Q: Which surface of the target does the binder cover?

A: The target is a TubC N-terminal docking domain-containing protein from Thiomonas. The three-helix minibinder covers part of its first helix and a long, mostly helical stretch toward the C-terminus, where leucines, isoleucines and alanines lie among charged residues. All structures and outcomes here are model predictions, not experimental findings.

Q: The target sequence is: MNDDIESVYYRLRRAGLVLRVERGALRVSPRNRVTPELQALIAQNRQALIAYLQSRAADARRLELISAEDLLRQSEQAEAAAIALIERIRAEVRSLPF

The starting binder, our first working design, is: MEKSIKELVEELEELGEKIKDKPNASFRKEGLKHGFLFGEWYERGKLSKKDKRRMKNQLKRWISVFEETLKQ

A model of the two together, with the target as the first chain:
């Protein structure tokens, strides 16, 4: 199982790196913070990082197509589903004989 | 000492990393996605005072959901 690309991204951010995709190429700055270890990590994950960054940009671009009200409504619905899941699990645990 | 939307998003992202290995956290990716998008609305600077308040409240609820998941 490969490491989650999200975890790779946050490790690079914690190192102080800014990642961008420009014309299909991955750009990383500032270069003076790119250690050989981080360069290897970036090289091993280059295409996955590009895809991940493009996915985040596409999500942000959707804001031109929806209102703040629509986003809030979608989020309230997703949260309600999450709460229902948590409550169902608690009920199942509470009903166990031990 | 009210937390900003940016600070709430950062808190949610930290919690999201803590619960990524929990077996019953299917909502994790969606909650993080909504947090990211709320942050993007905030950075664009076009949120009304009402929408800022609603987004902050929604972020606090997501944080509470993630905190409950962490306890499991």
């Amino acid at each position: 199982m490969n490491d989650d690309i999200e975890s790779v991204y946050y490790r690079l951010r914690r190192a102080g790196l800014v990642l961008r995709v420009e014309r299909g190429a991955l750009r990383v700055s500032p270069r003076n913070r790119v250690t050989p270890e981080l360069q290897a990590l970036i090289a091993q994950n280059r295409q996955a990082l590009i895809a991940y960054l493009q996915s985040r940009a596409a999500d942000a671009r959707r804001l031109e197509l929806i209102s703040a009200e629509d986003l809030l409504r979608q989020s309230e619905q997703a949260e309600a589903a999450a709460i229902a899941l948590i409550e169902r699990i608690r009920a199942e645990v509470r009903s166990l004989p031990f | 000492m009210e937390k900003s939307i940016k600070e709430l998003v950062e808190e949610l992202e930290e919690l999201g990393e803590k619960i990524k290995d929990k077996p019953n956290a299917s909502f994790r990716k969606e909650g993080l996605k909504h947090g990211f998008l709320f942050g993007e609305w905030y950075e664009r600077g076009k949120l009304s005072k009402k929408d800022k308040r609603r987004m902050k409240n929604q972020l606090k609820r997501w944080i509470s959901v993630f905190e409950e998941t962490l306890k499991q």

What happens with L32Q and F36E in the binder?

A: Both are in helix 2, where L32 grazes the target's E6 and F36 rests on its R56 and A60. Predicted affinity is far lower. No reliable bound structure emerges, perhaps because two hydrophobic side chains turn polar together.

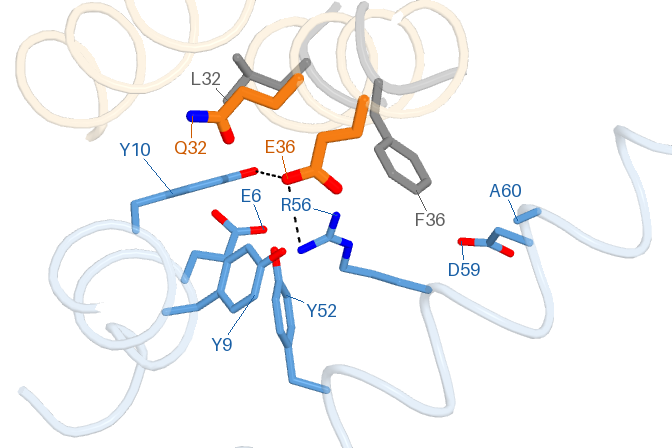
F36E and L32Q near target E6, R56 and A60, with old side chains gray, new ones orange and target residues blue. Only one of the repeated predictions is pictured each time, with dashes for its possible hydrogen bonds; the discussion ignores those that don't recur across predictions.

Q: What about W41M with D51E?

A: W41 in helix 2 lies against target L63, S67 and A68, while D51 in helix 3 brushes A68 and L72. The pair is expected to enhance affinity, and this becomes the working design. M41 contacts target L63, A68 and L71, and E51 settles against A68. Flexible methionine may fit this hydrophobic patch more easily, though either replacement could be responsible.

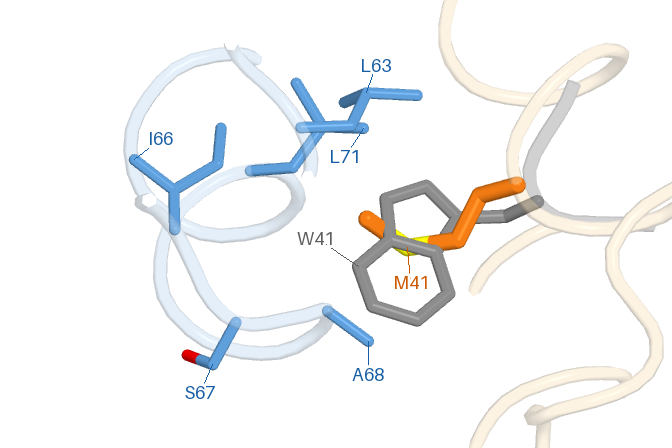
W41M beside target L63, S67, A68 and L71.

Q: And L37I with E40F?

A: In helix 2, L37 touches target D59, L63 and L71, and E40 touches A60. This is a much poorer predicted binder. I37 keeps only L63, F40 adds target E64, and the binder's M41 loses L63 and A68. Isoleucine's branching or the ring's bulk may disturb the fit.

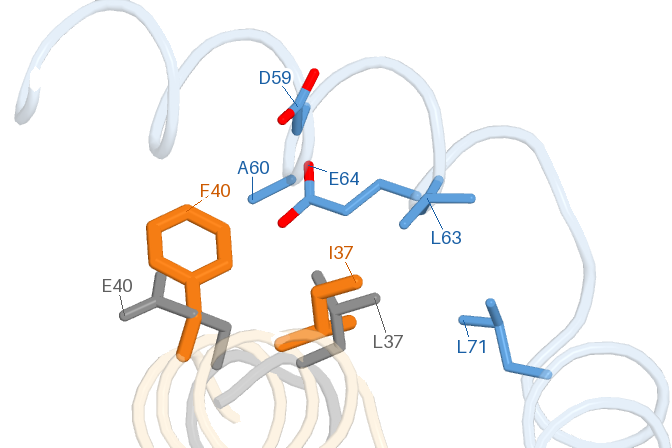
L37I and E40F with target D59, A60, L63, E64 and L71.

Q: How do E17T and F38W fare?

A: E17 in helix 1 meets target S7 and Y10; F38 in helix 2 covers L71, L72 and S75. The replacements are expected to hurt. T17 hardly reaches Y10, and W38 shifts from S75 toward A68, while the binder's H34 loses its hydrogen bond to S75. Threonine may be too short, or tryptophan too broad.

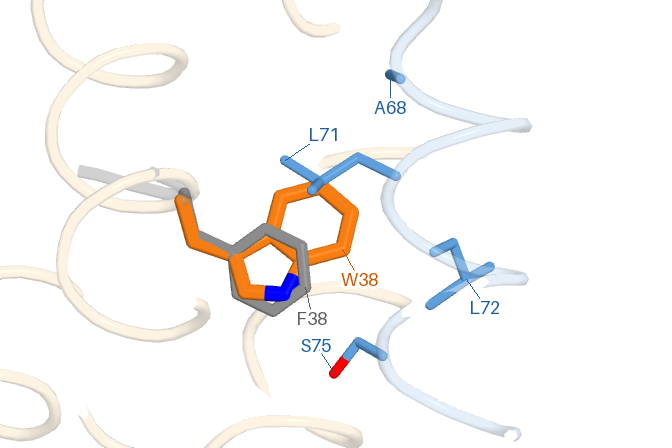
F38W among target A68, L71, L72 and S75.

Q: What do K6E, R61Q and E68R do?

A: The binder's K6, in helix 1, has no lasting target contact. In helix 3, R61 forms a salt bridge with target E79, and E68 with R90. Predicted affinity is higher, so all three enter the working design. Position 6 stays clear of the target, and Q61 still touches E79. R68 leans on target I86 and pairs with E87, which may outweigh the like charge of nearby R90, although its effect is not isolated.

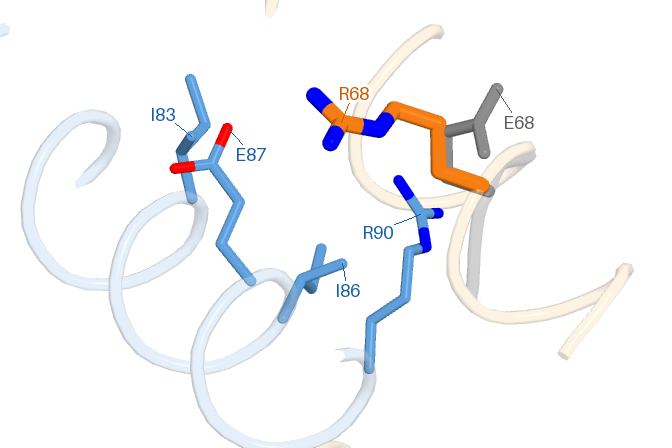
E68R near target I86, E87 and R90.

Q: Suppose the binder takes E13L and R44H.

A: E13 in helix 1 touches target Y10 and pairs with R13. R44 in helix 2 contacts L63 and E64 and hydrogen-bonds to the backbone of A60 and L63. The change is expected to reduce affinity greatly. L13 meets Y9 and Y10 without the salt bridge, and H44 makes no stable contact, probably lacking arginine's reach.

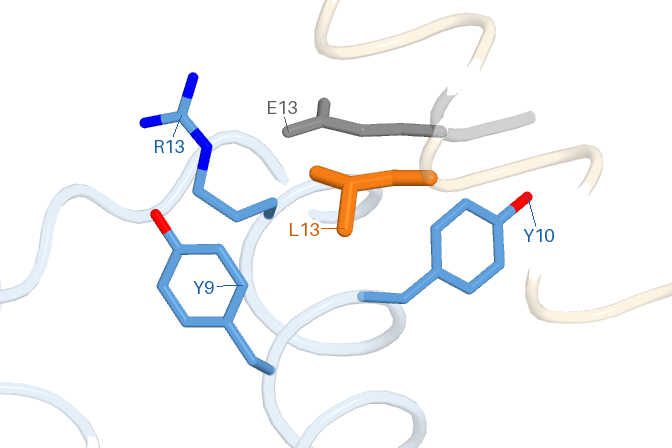
E13L beside target Y9, Y10 and R13.

Q: What about F36K with Q58A?

A: F36 rests on target R56. Q58 in helix 3 touches S75 and E76 and hydrogen-bonds to E79. Predicted affinity is much lower, and the binder cannot be placed reliably. Lysine may be repelled by R56, and alanine cannot supply that hydrogen bond.

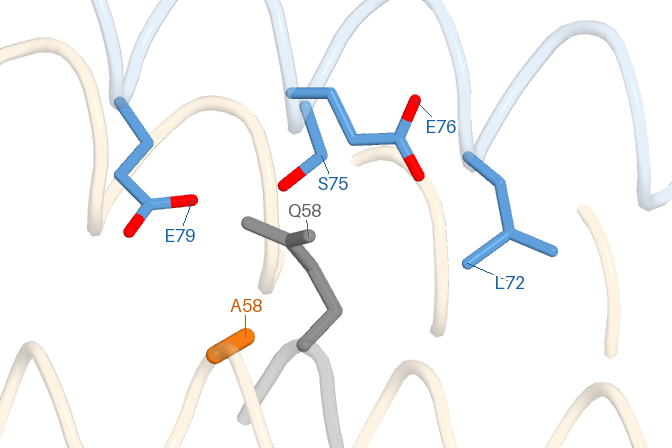
Q58A near target S75, E76 and E79, with the variant laid onto the earlier design's pose.

Q: And K20E with R44K?

A: K20 in helix 1 pairs with target D3 and hydrogen-bonds to S7, while R44 holds the backbone of A60 and L63. The result is a poorer predicted binder. E20 keeps the S7 bond but brings negative charge near target D4, and K44 only skims A60 and E64. Positive charge alone seems not to replace arginine's hydrogen-bonding group.

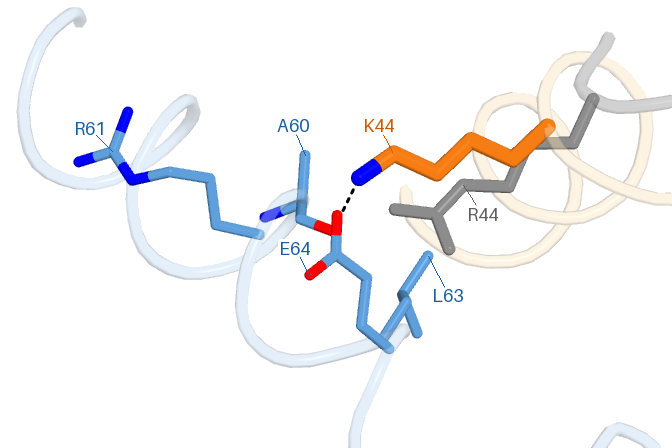
R44K with target A60, L63 and E64.

Q: How do R28A and T69A turn out?

A: R28 in helix 2 forms a salt bridge with target D4, and T69 in helix 3 grazes I86. These replacements are expected to hurt badly. A69 still grazes I86, but A28 loses contact, and the binder's K20 lets go of D3. Weaker attraction to the target's acidic N-terminus is a plausible cause.

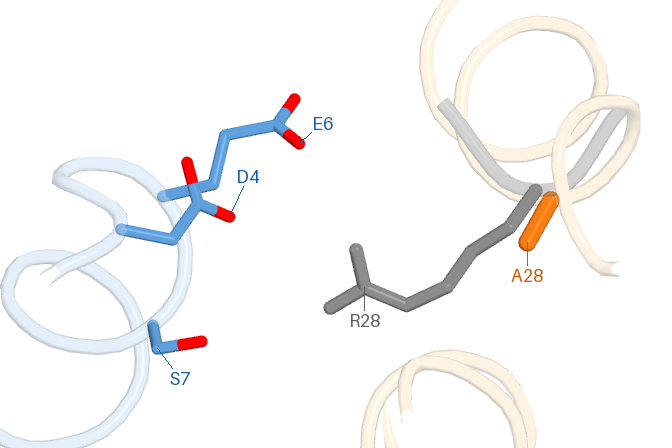
R28A near target D4, E6 and S7.

Q: What follows from S26L, F27Y and Q58M?

A: The loop residue S26 brushes target L85, F27 in helix 2 sits on A82, L85 and I86, and Q58 hydrogen-bonds to E79. Predicted affinity is far lower. L26 makes no lasting contact, Y27 trades I86 for A81, and M58 touches E79 without the bond. That loss, or a hydroxyl on a hydrophobic patch, may be costly.

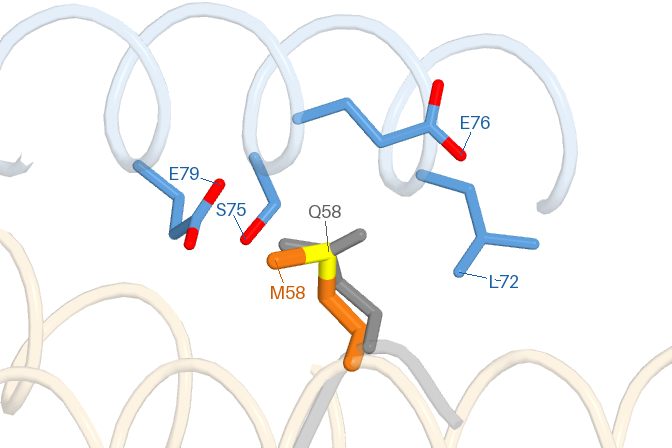
Q58M beside target S75, E76 and E79.

Q: What about E13K with E51Q?

A: E13 touches target Y10 and pairs with R13, and E51 lies against A68. This is a far poorer predicted binder, with no dependable bound structure. Lysine would face the positive R13, so repulsion may contribute.

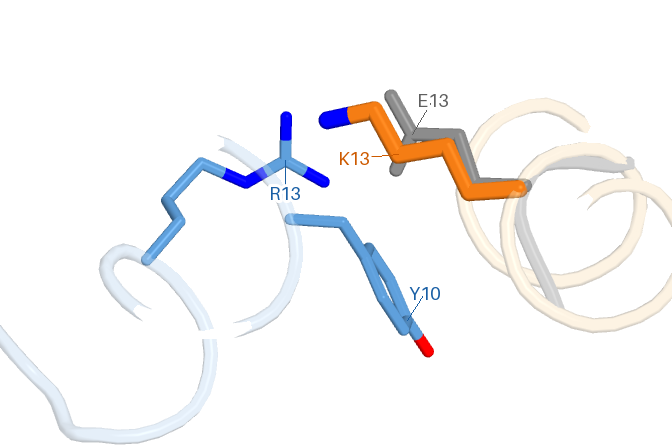
E13K near target Y10 and R13, with the variant laid onto the earlier design's pose.

Q: And E13H with E40S?

A: E13 has those same contacts, and E40 rests on target A60. The pair is expected to reduce affinity sharply. H13 touches and hydrogen-bonds to Y10 but leaves R13, while S40 only skims A60 and L63. Both may be too short to preserve the old contacts.

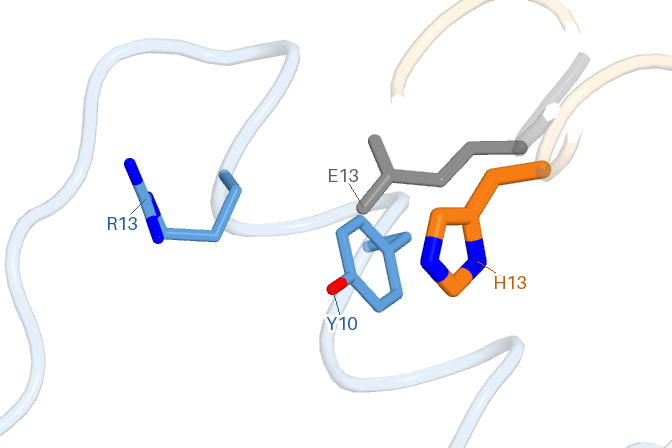
E13H beside target Y10 and R13.

Q: What happens with E13M and N24W?

A: E13 again starts against target Y10 and R13, and the loop residue N24 touches I89. This combination is expected to help and becomes the working design. M13 lies along both Y10 and R13, and W24 spreads over L85, I86 and I89. The binder's Q72 also gains I89 and R90. Covering more hydrophobic surface may explain the gain, but the shares cannot be separated.

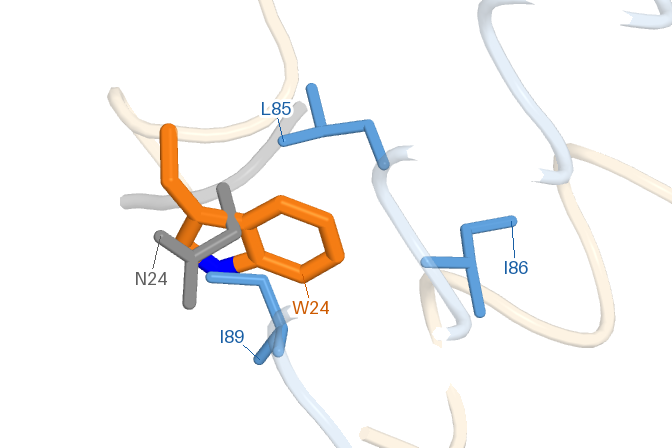
N24W with target L85, I86 and I89.

Q: How about H34N, E51L and M55H?

A: H34 in helix 2 contacts target Q74 and S75. In helix 3, E51 meets A68, and M55 meets A68 and L72. Predicted affinity is much lower. N34 and H55 lose steady contact, and L51 merely brushes L72, suggesting that the middle of the interface loosens.

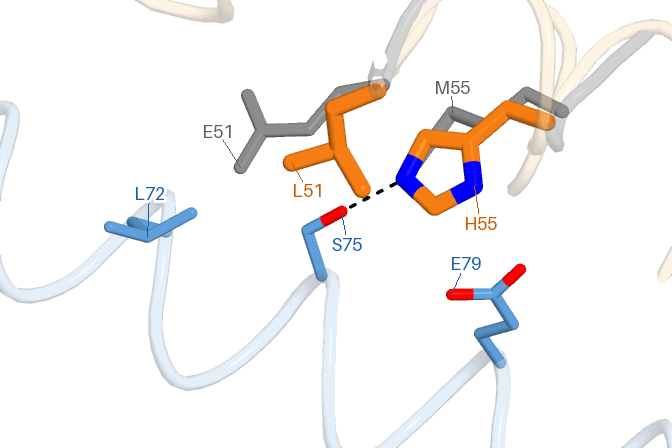
M55H and E51L near target L72, S75 and E79, with the old binder laid onto the new pose.

Q: And E17N, E30K and E51R?

A: E17 touches target Y10 and hydrogen-bonds to S7, E30 in helix 2 rests on A78, and E51 on A68. Together they are expected to hurt greatly. N17 keeps the S7 bond and Y10, K30 hardly touches A78, and R51 leaves A68 to pair with target E69. These contacts do not readily explain so large a drop.

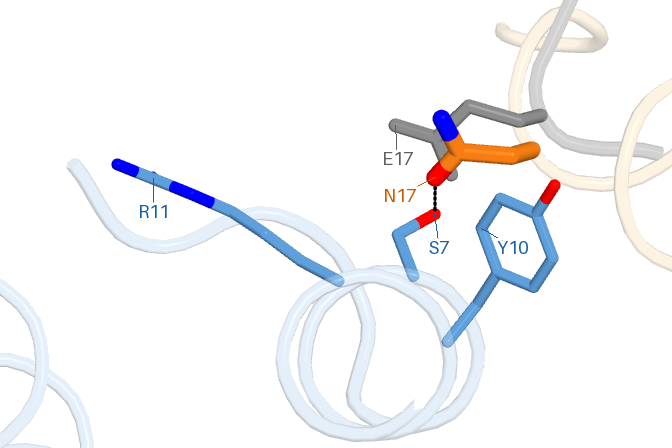
E17N near target S7, Y10 and R11.

Q: What do E40A and L47K do?

A: E40 touches target A60, and the loop residue L47 grazes A68. The design is a much poorer predicted binder, with no trustworthy placement. Such modest contacts hardly account for that; L47 might help support the binder's own fold.

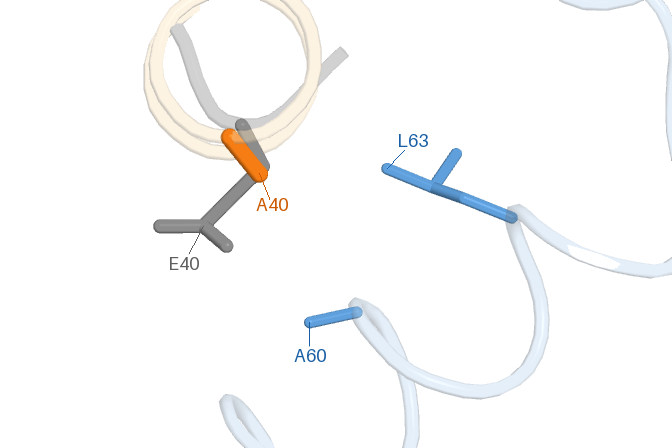
E40A near target A60 and L63, with the variant laid onto the earlier design's pose.

Q: What about Q61Y with Q72L?

A: Q61 touches target E79, and the binder's terminal Q72 contacts I89 and hydrogen-bonds to R90. Predicted affinity is essentially unchanged, and the working design stays. Y61 keeps E79, while L72 keeps I89 but loses R90. These sites may be tolerant, or the effects may cancel.

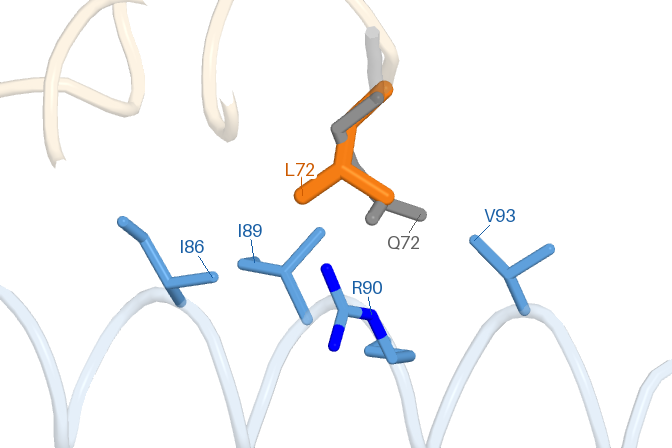
Q72L with target I86, I89 and R90.

Q: And K29N with F38L?

A: K29 in helix 2 touches target D4 and pairs with E6, while F38 covers L71, L72 and S75. They are expected to reduce affinity substantially. N29 only brushes the two acids, and L38 keeps just L71. Lost charge pairing and thinner hydrophobic cover probably both matter.

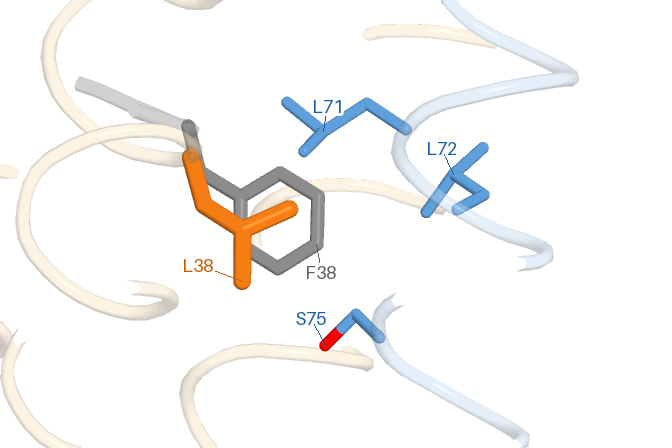
F38L beside target L71, L72 and S75.

Q: Which design is best overall?

A: The one carrying K6E, E13M, N24W, W41M, D51E, R61Q and E68R. Its predicted affinity is far higher than the starting binder's, and its interface is modelled with confidence.

Its sequence is: MEKSIEELVEELMELGEKIKDKPWASFRKEGLKHGFLFGEMYERGKLSKKEKRRMKNQLKQWISVFERTLKQ

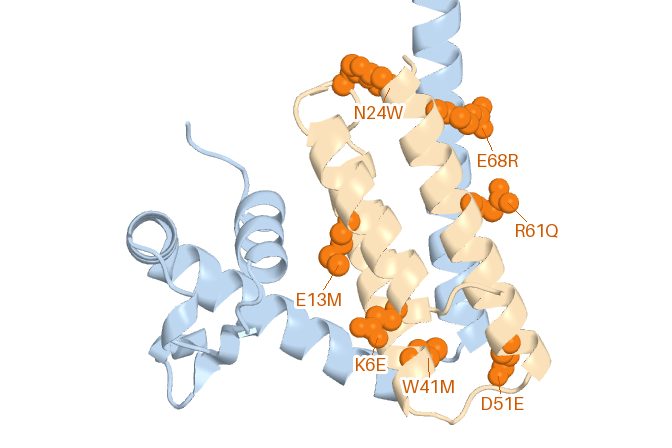
The final complex, with the target pale blue, the binder pale orange and side chains that differ from the start as orange spheres.

Q: What does this target want from a binder?

A: The predictions favor hydrophobic cover in two places: binder L37, F38, M41 and M55 over target L63, A68, L71 and L72, and binder W24 and F27 over the patch from A82 to I89. Binder F36 against target R56 and M13 along Y10 and R13 extend that cover.

Around it, they favor positive side chains at binder positions 20, 28 and 29, facing target D3, D4 and E6. Binder R44 suits the backbone of target A60 and L63, Q58 supplies a hydrogen bond to E79, and R68 pairs with E87.

Because replacements come in groups, single-position advice is inference. Still, the predictions argue against charge at binder position 36, lysine at 13, resizing F38, shortening R44 or E17, and giving up Q58, E40 or E51.